An exposed leucine sat among the lysines of one helix on the target, a bacterial HIT domain-containing protein, offering a nanobody an oily foothold on a charged surface. Every structure and outcome here was computed, and no binding was measured.

Target: MPKIKKDCLICNRISLIKKGENPYFVIELKSSYVVLGDNQFYKGYTLVLSKIHSSELHLLPKSSKQTLLKEVSVIGEAVYKTFHPKKLNYELLGNEAEHVHWHIFPRYKNDPNPTMPVWIVDKSIRNSEKSIPTKGKLKEYKKRLLLTIKNIYQNNIS

Starting nanobody: QVKLQESGGGLVQPGESLTLSCAVSVRLDDDYFLGWYRQAPGKQREMVASITYEGFTIYLDSVKGRFTVSRDNTKNTVKLQMNSLKPEDTAIYYCNALEDKGNKYYDYWGQGTQVTVSS

The two are predicted to dock like this:
Amino acid sequence: MPKIKKDCLICNRISLIKKGENPYFVIELKSSYVVLGDNQFYKGYTLVLSKIHSSELHLLPKSSKQTLLKEVSVIGEAVYKTFHPKKLNYELLGNEAEHVHWHIFPRYKNDPNPTMPVWIVDKSIRNSEKSIPTKGKLKEYKKRLLLTIKNIYQNNIS
Amino acid sequence: QVKLQESGGGLVQPGESLTLSCAVSVRLDDDYFLGWYRQAPGKQREMVASITYEGFTIYLDSVKGRFTVSRDNTKNTVKLQMNSLKPEDTAIYYCNALEDKGNKYYDYWGQGTQVTVSS
């Protein structure tokens, strides 16, 4: 198991998962942890966090990188099937937190500026208090997403 | 400790119906997913249906429209209504509870009940 880096936001989130203190935790996969985003301005916003602390995708060990990419694809499918967006945006960025992680943003017909990147919407709007899900809503999203993920993995075996 | 006891299995003809029932030993809250798995000889165990405390359901594709999962949170039971049964539904059916402990999930299993659909 890779060590937790104290200054890394993503490593800190993983540490909270391991302690049972991350309420956004959905599932642990072979190469990643899957969490719902802190803000649900885009309903079903999900992150796939690499277990290995690495600043770049290409710096991951080959098998971990390949497994992680497959997992991102499966999680994207699960988000699509669970939340029924018009489209997904899969984003591997990392300028602020350099630990490899994907954002999966469901995009809806009625989004502000629906043909533009998520990031043109003002951060104060995307991260506003009304974008934070209630505990009940968070549990609902988590449960639906979890069951959908398990169903997809089962079908990939058969 | 969570204990699960299935009932309702048996031998039926194609097209007939069965209802499986499962009694759960602890009060079920919204941290538990309940469901049914099945395992045919020589095959891997597969999820047939699962249901959340709030009533969200997921089904195996091959049973959609024929099977219905339900839970009674006051009686601590989960049921599987199986209609239009086919020979390929023949399997041992297991009641399952999946507990969300925050940082991991724990599976609890019943002993299983045999469902046989004559060919």

With each chain numbered sequentially, rather than by an antibody scheme, that leucine was target L147. Binder residues F33, S50, F56 and I58 surrounded it, while D30, D31, E54 and D100 paired with nearby target lysines. The binder's CDR3 loop reached a second patch around target G20. This design was the first baseline.

## Trial 1: T52F, Y53W, L98Y

This variant's predicted affinity fell sharply. Binder T52 and L98 had rested against target K143 and K150, with Y53 grazing K143. Three larger rings may have crowded those lysines, but no reliable binding arrangement emerged to confirm it.

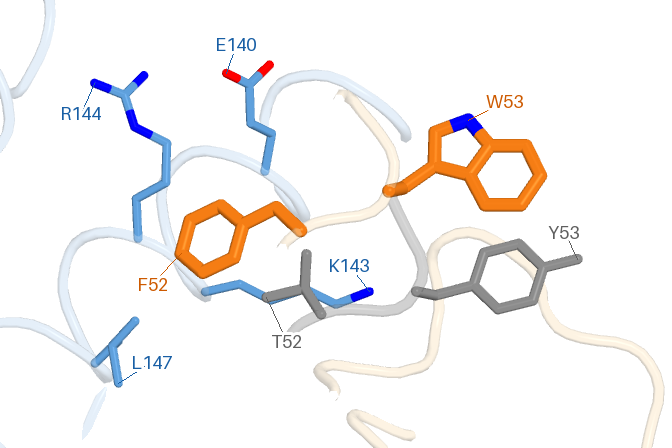
T52F and Y53W near target K143 and L147, with old side chains gray, new ones orange and target residues blue. The close-ups each come from a single predicted structure, whose polar contacts are dashed; only those that persist from model to model count as bonds in the text.

## Trial 2: I58V

With I58V, modelled association was on par with the baseline. Valine, one carbon smaller, still reached target L147 and N151. As with every tie, the change was not carried forward.

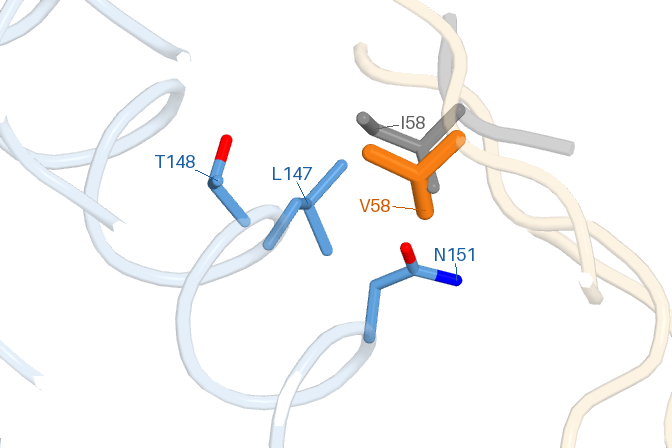
I58V beside target L147, T148 and N151.

## Trial 3: G102I, K104Y, Y105L

These changes greatly hindered predicted binding, leaving no dependable model of the complex. Binder G102 and K104 had made only glancing contact, whereas Y105 had leaned on target L146 and hydrogen-bonded to the V26 backbone. A leucine side chain cannot form that bond, one possible cause.

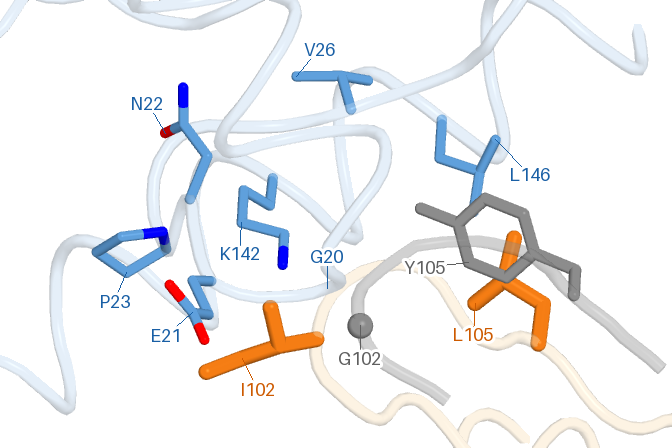
Y105L and G102I near target G20, V26 and L146.

## Trial 4: D31Q, F56D, N103T

Computed affinity dropped steeply, and the binder could not be placed reliably. Three interactions were at stake together: binder D31's salt bridge to target K139, F56's cover over target R144 and L147, and N103's hydrogen bond to the target's K18 backbone.

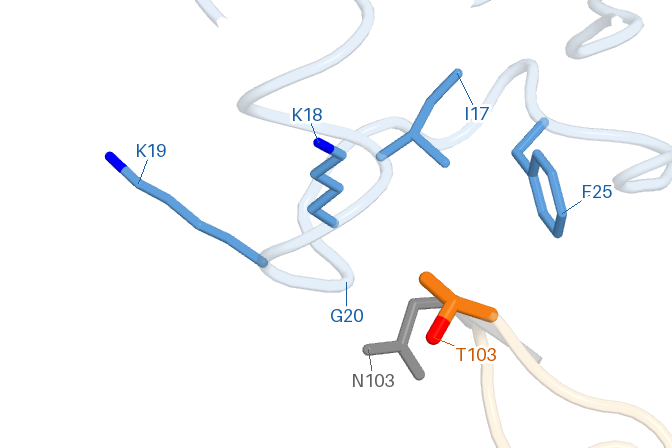
N103T near target K18, G20 and F25.

## Trial 5: G102R

Predicted association was favored over the baseline, and G102R was carried forward. Glycine had only skimmed target G20 and F25, but arginine hydrogen-bonded to the K19 backbone. Next door, binder N103 gained contact with target I17 and bonds to the E21 and N22 backbone, suggesting that the whole loop was better seated.

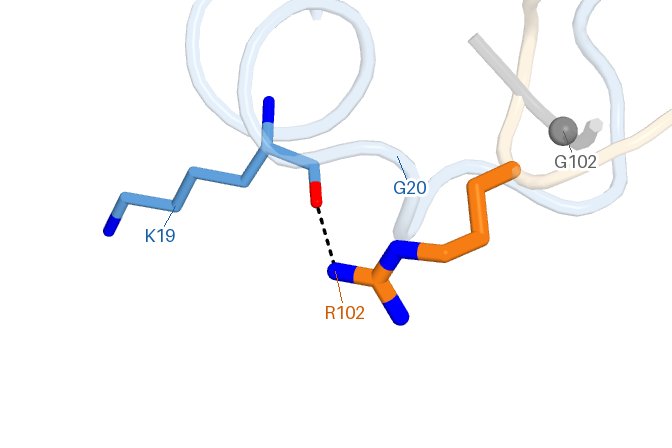
G102R beside target K19 and G20.

## Trial 6: D31E, F56Y, N103I

This set strongly hindered modelled binding. Binder E31 kept the bridge to target K139, but Y56 lost target L147. I103, whose side chain cannot hydrogen-bond, gave up the target's E21 and N22 backbone and retained only G20. Either loss could have mattered.

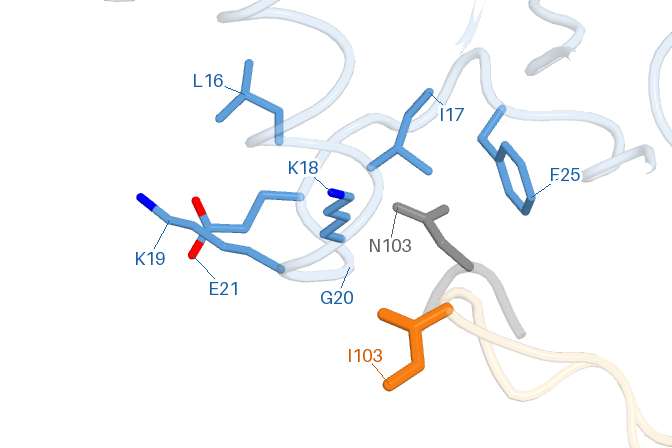
N103I near target I17, G20, E21 and F25.

## Trial 7: Y105W

The Y105W variant's predicted affinity decreased greatly. Tryptophan kept the bond to the target's V26 backbone and traded contact with F25 for K143. Elsewhere, binder E54 lost its bridge to target K143, and binder D30 and N103 lost packing against target K139 and I17. The larger ring may have displaced its neighbors.

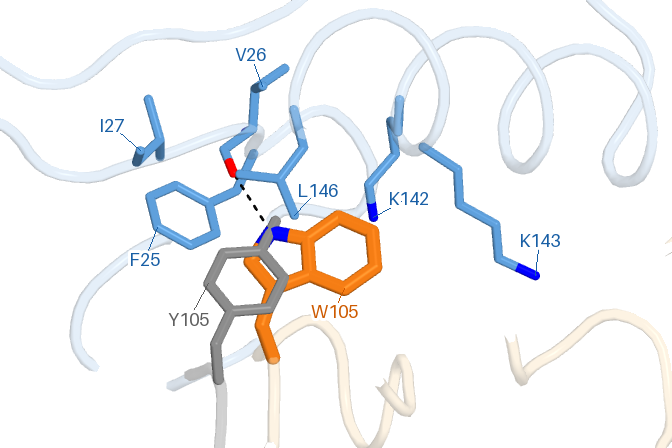
Y105W among target F25, V26, K143 and L146.

## Trial 8: F33A, D100E, Y105W

For this binder, computed association was favored, and all three changes entered the baseline. Binder A33 largely vacated phenylalanine's place against target K143, L146 and L147, while W105 touched K143 and L146. E100 kept the bridge to target K142, and binder Y37 and T52 gained hydrogen bonds to target K150 and E140.

Tryptophan alone had been harmful, so one or both companions made the difference. Perhaps removing F33 relieved competition between two rings for the same surface, though D100E's part was not isolated here.

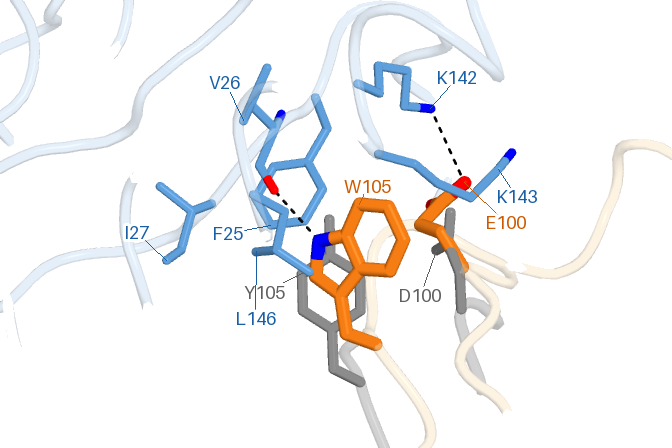
Y105W and D100E near target V26, K142, K143 and L146.

## Trial 9: L98Y, R102K, N103D

These changes severely hindered predicted binding. Binder Y98 met target K150 instead of L146, and positions 102 and 103 lost their bonds to the target backbone. Aspartate resembles asparagine in shape but lacks its hydrogen-bond donor, a plausible contributor.

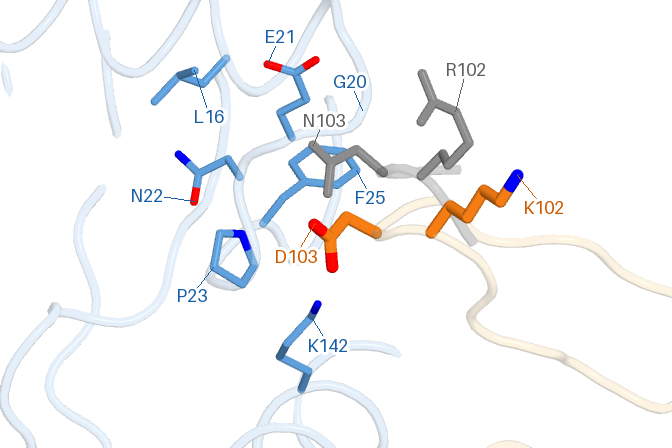
N103D and R102K near target G20, E21 and N22.

## Trial 10: Y53W, R102F, N103I

Modelled affinity fell far below the baseline's. Binder W53 found no lasting partner, and F102 merely brushed target G20. I103 lay along target G20 through P23 without hydrogen bonds, suggesting that nonpolar contact was a poor substitute on this loop.

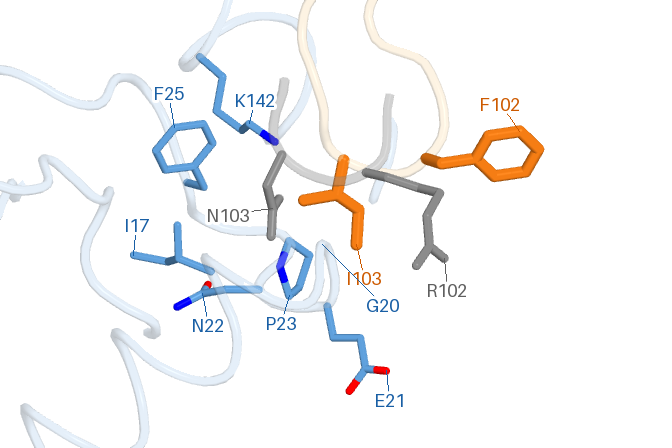
N103I and R102F along target G20 through P23.

## Trial 11: D107T

With D107T, predicted association matched the baseline. Neutral threonine lost the salt bridge to target K150, and binder Y37's bond to that lysine also disappeared. Exposed polar pairs compete with water, which may explain the negligible cost.

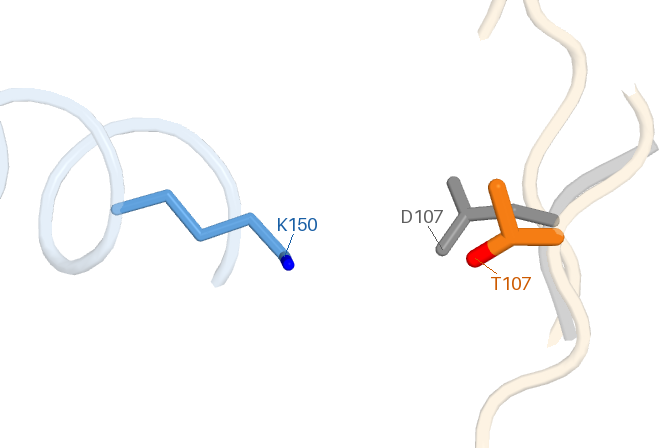
D107T beside target K150.

## Trial 12: D30Y, F56W, E100D

This combination was predicted to be binding-neutral. Binder Y30 exchanged a salt bridge for packing against target G136, K139 and E140, W56 reached target L147, and D100 still paired with target K142. Gains may have offset losses, which included binder R102's backbone bond.

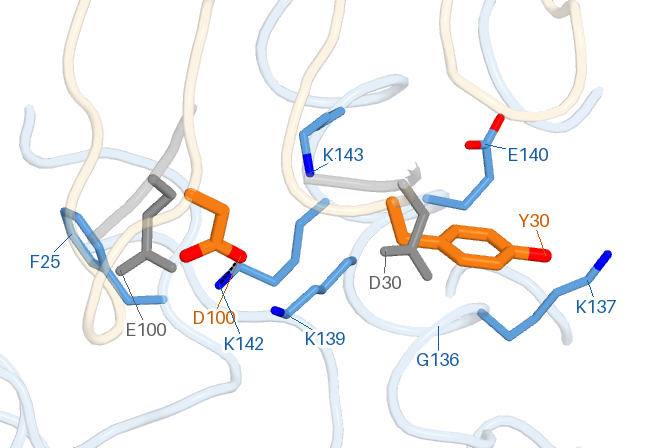
D30Y and E100D near target G136, K139, E140 and K142.

## Trial 13: A33V

The A33V variant's computed affinity was maintained. Valine sat more firmly against target K143 and L147, while binder T52 lost its bond to target E140. A modest side chain apparently still fitted alongside binder W105.

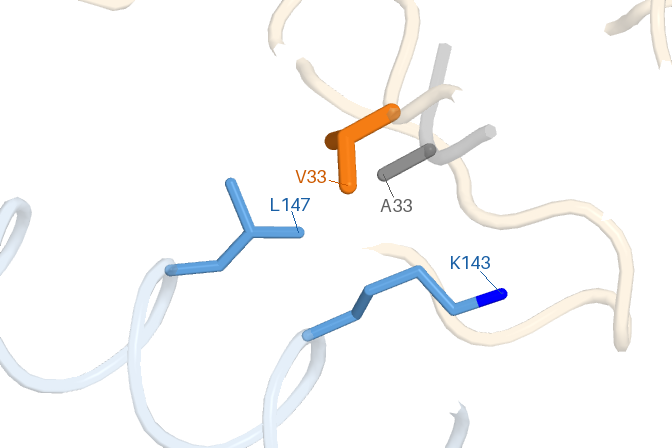
A33V beside target K143 and L147.

## Trial 14: D30R, Y32W, N103S

Predicted association was disfavored relative to the baseline. Reversing binder D30's charge removed its bridge to target K139, and W32 remained peripheral. S103, perhaps too short, lost the bonds to the target's E21 and N22 backbone. The costs could not be separated.

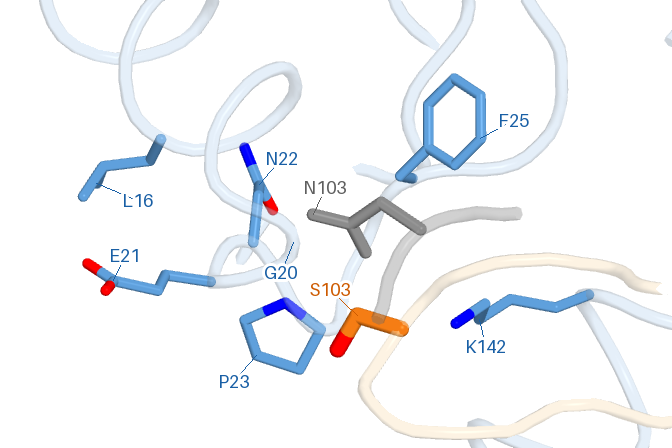
N103S near target G20, E21, N22 and F25.

## Trial 15: F56Q

F56Q was neutral for modelled binding. Glutamine kept contact with target R144 but not T82. The baseline's phenylalanine had already left target L147, which may be why its ring was dispensable.

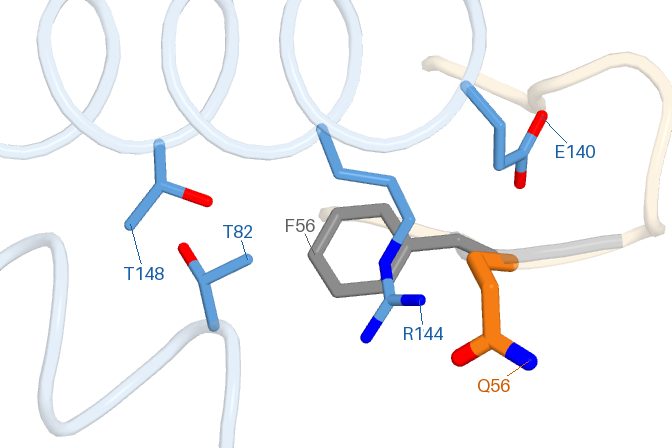
F56Q near target T82 and R144.

## Trial 16: Y32W, E54D, L98A

Expected affinity held steady. Binder W32 again hardly met the target, the shorter D54 lost its bridge to target R144 while remaining near the like-charged E140, and A98 withdrew from target L146. New contacts with target L147 and F25 may have compensated.

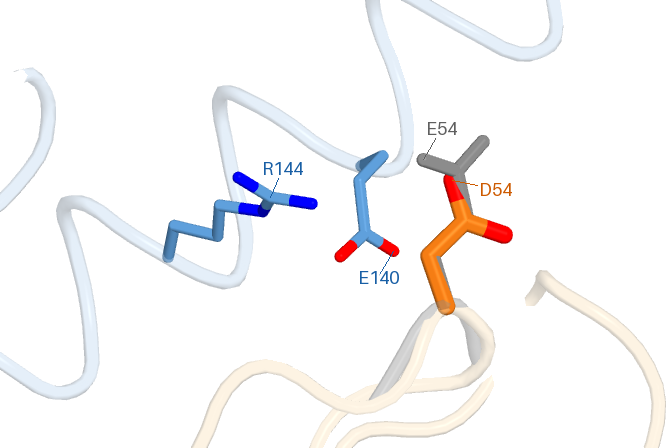
E54D beside target E140 and R144.

## Trial 17: R102K

With R102K, predicted association was level with the baseline. Lysine stayed against target G20 without bonding to K19. Arginine's earlier benefit therefore may have come from length, charge or replacing a flexible glycine, more than from that bond.

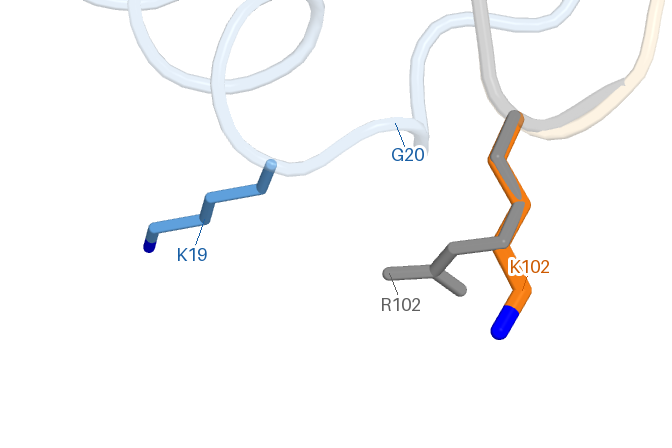
R102K beside target K19 and G20.

## The final design

The best design came from trial 8. It carried F33A, D100E, G102R and Y105W, had a confidently modelled interface, and was predicted to bind far better than the start.

Final nanobody: QVKLQESGGGLVQPGESLTLSCAVSVRLDDDYALGWYRQAPGKQREMVASITYEGFTIYLDSVKGRFTVSRDNTKNTVKLQMNSLKPEDTAIYYCNALEEKRNKWYDYWGQGTQVTVSS

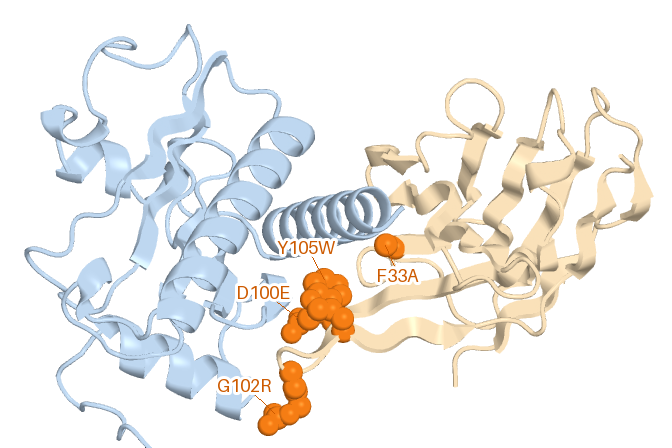
The final complex, with the target pale blue, the binder pale orange and the changed side chains as orange spheres.

The predictions favored a binder that held both patches. At the target loop, that meant a long, basic side chain at binder position 102 and asparagine at 103, bonding to the backbone. Every variant that replaced N103 fared worse, though none changed it alone. Position 105 suited an aromatic hydrogen-bond donor facing target V26, with tryptophan favored only in designs that had alanine or valine at 33.

Along the helix, the favored design covered target L147 with nonpolar binder residues M47 and I58, and met target K139 and K142 with acids at 30, 31 and 100. Individual contacts from positions 56 and 107 were dispensable in that design. The predictions argued against pairing F33 with W105, adding large rings at 52, 53 and 98 together, and giving up N103's hydrogen bonds to the target backbone.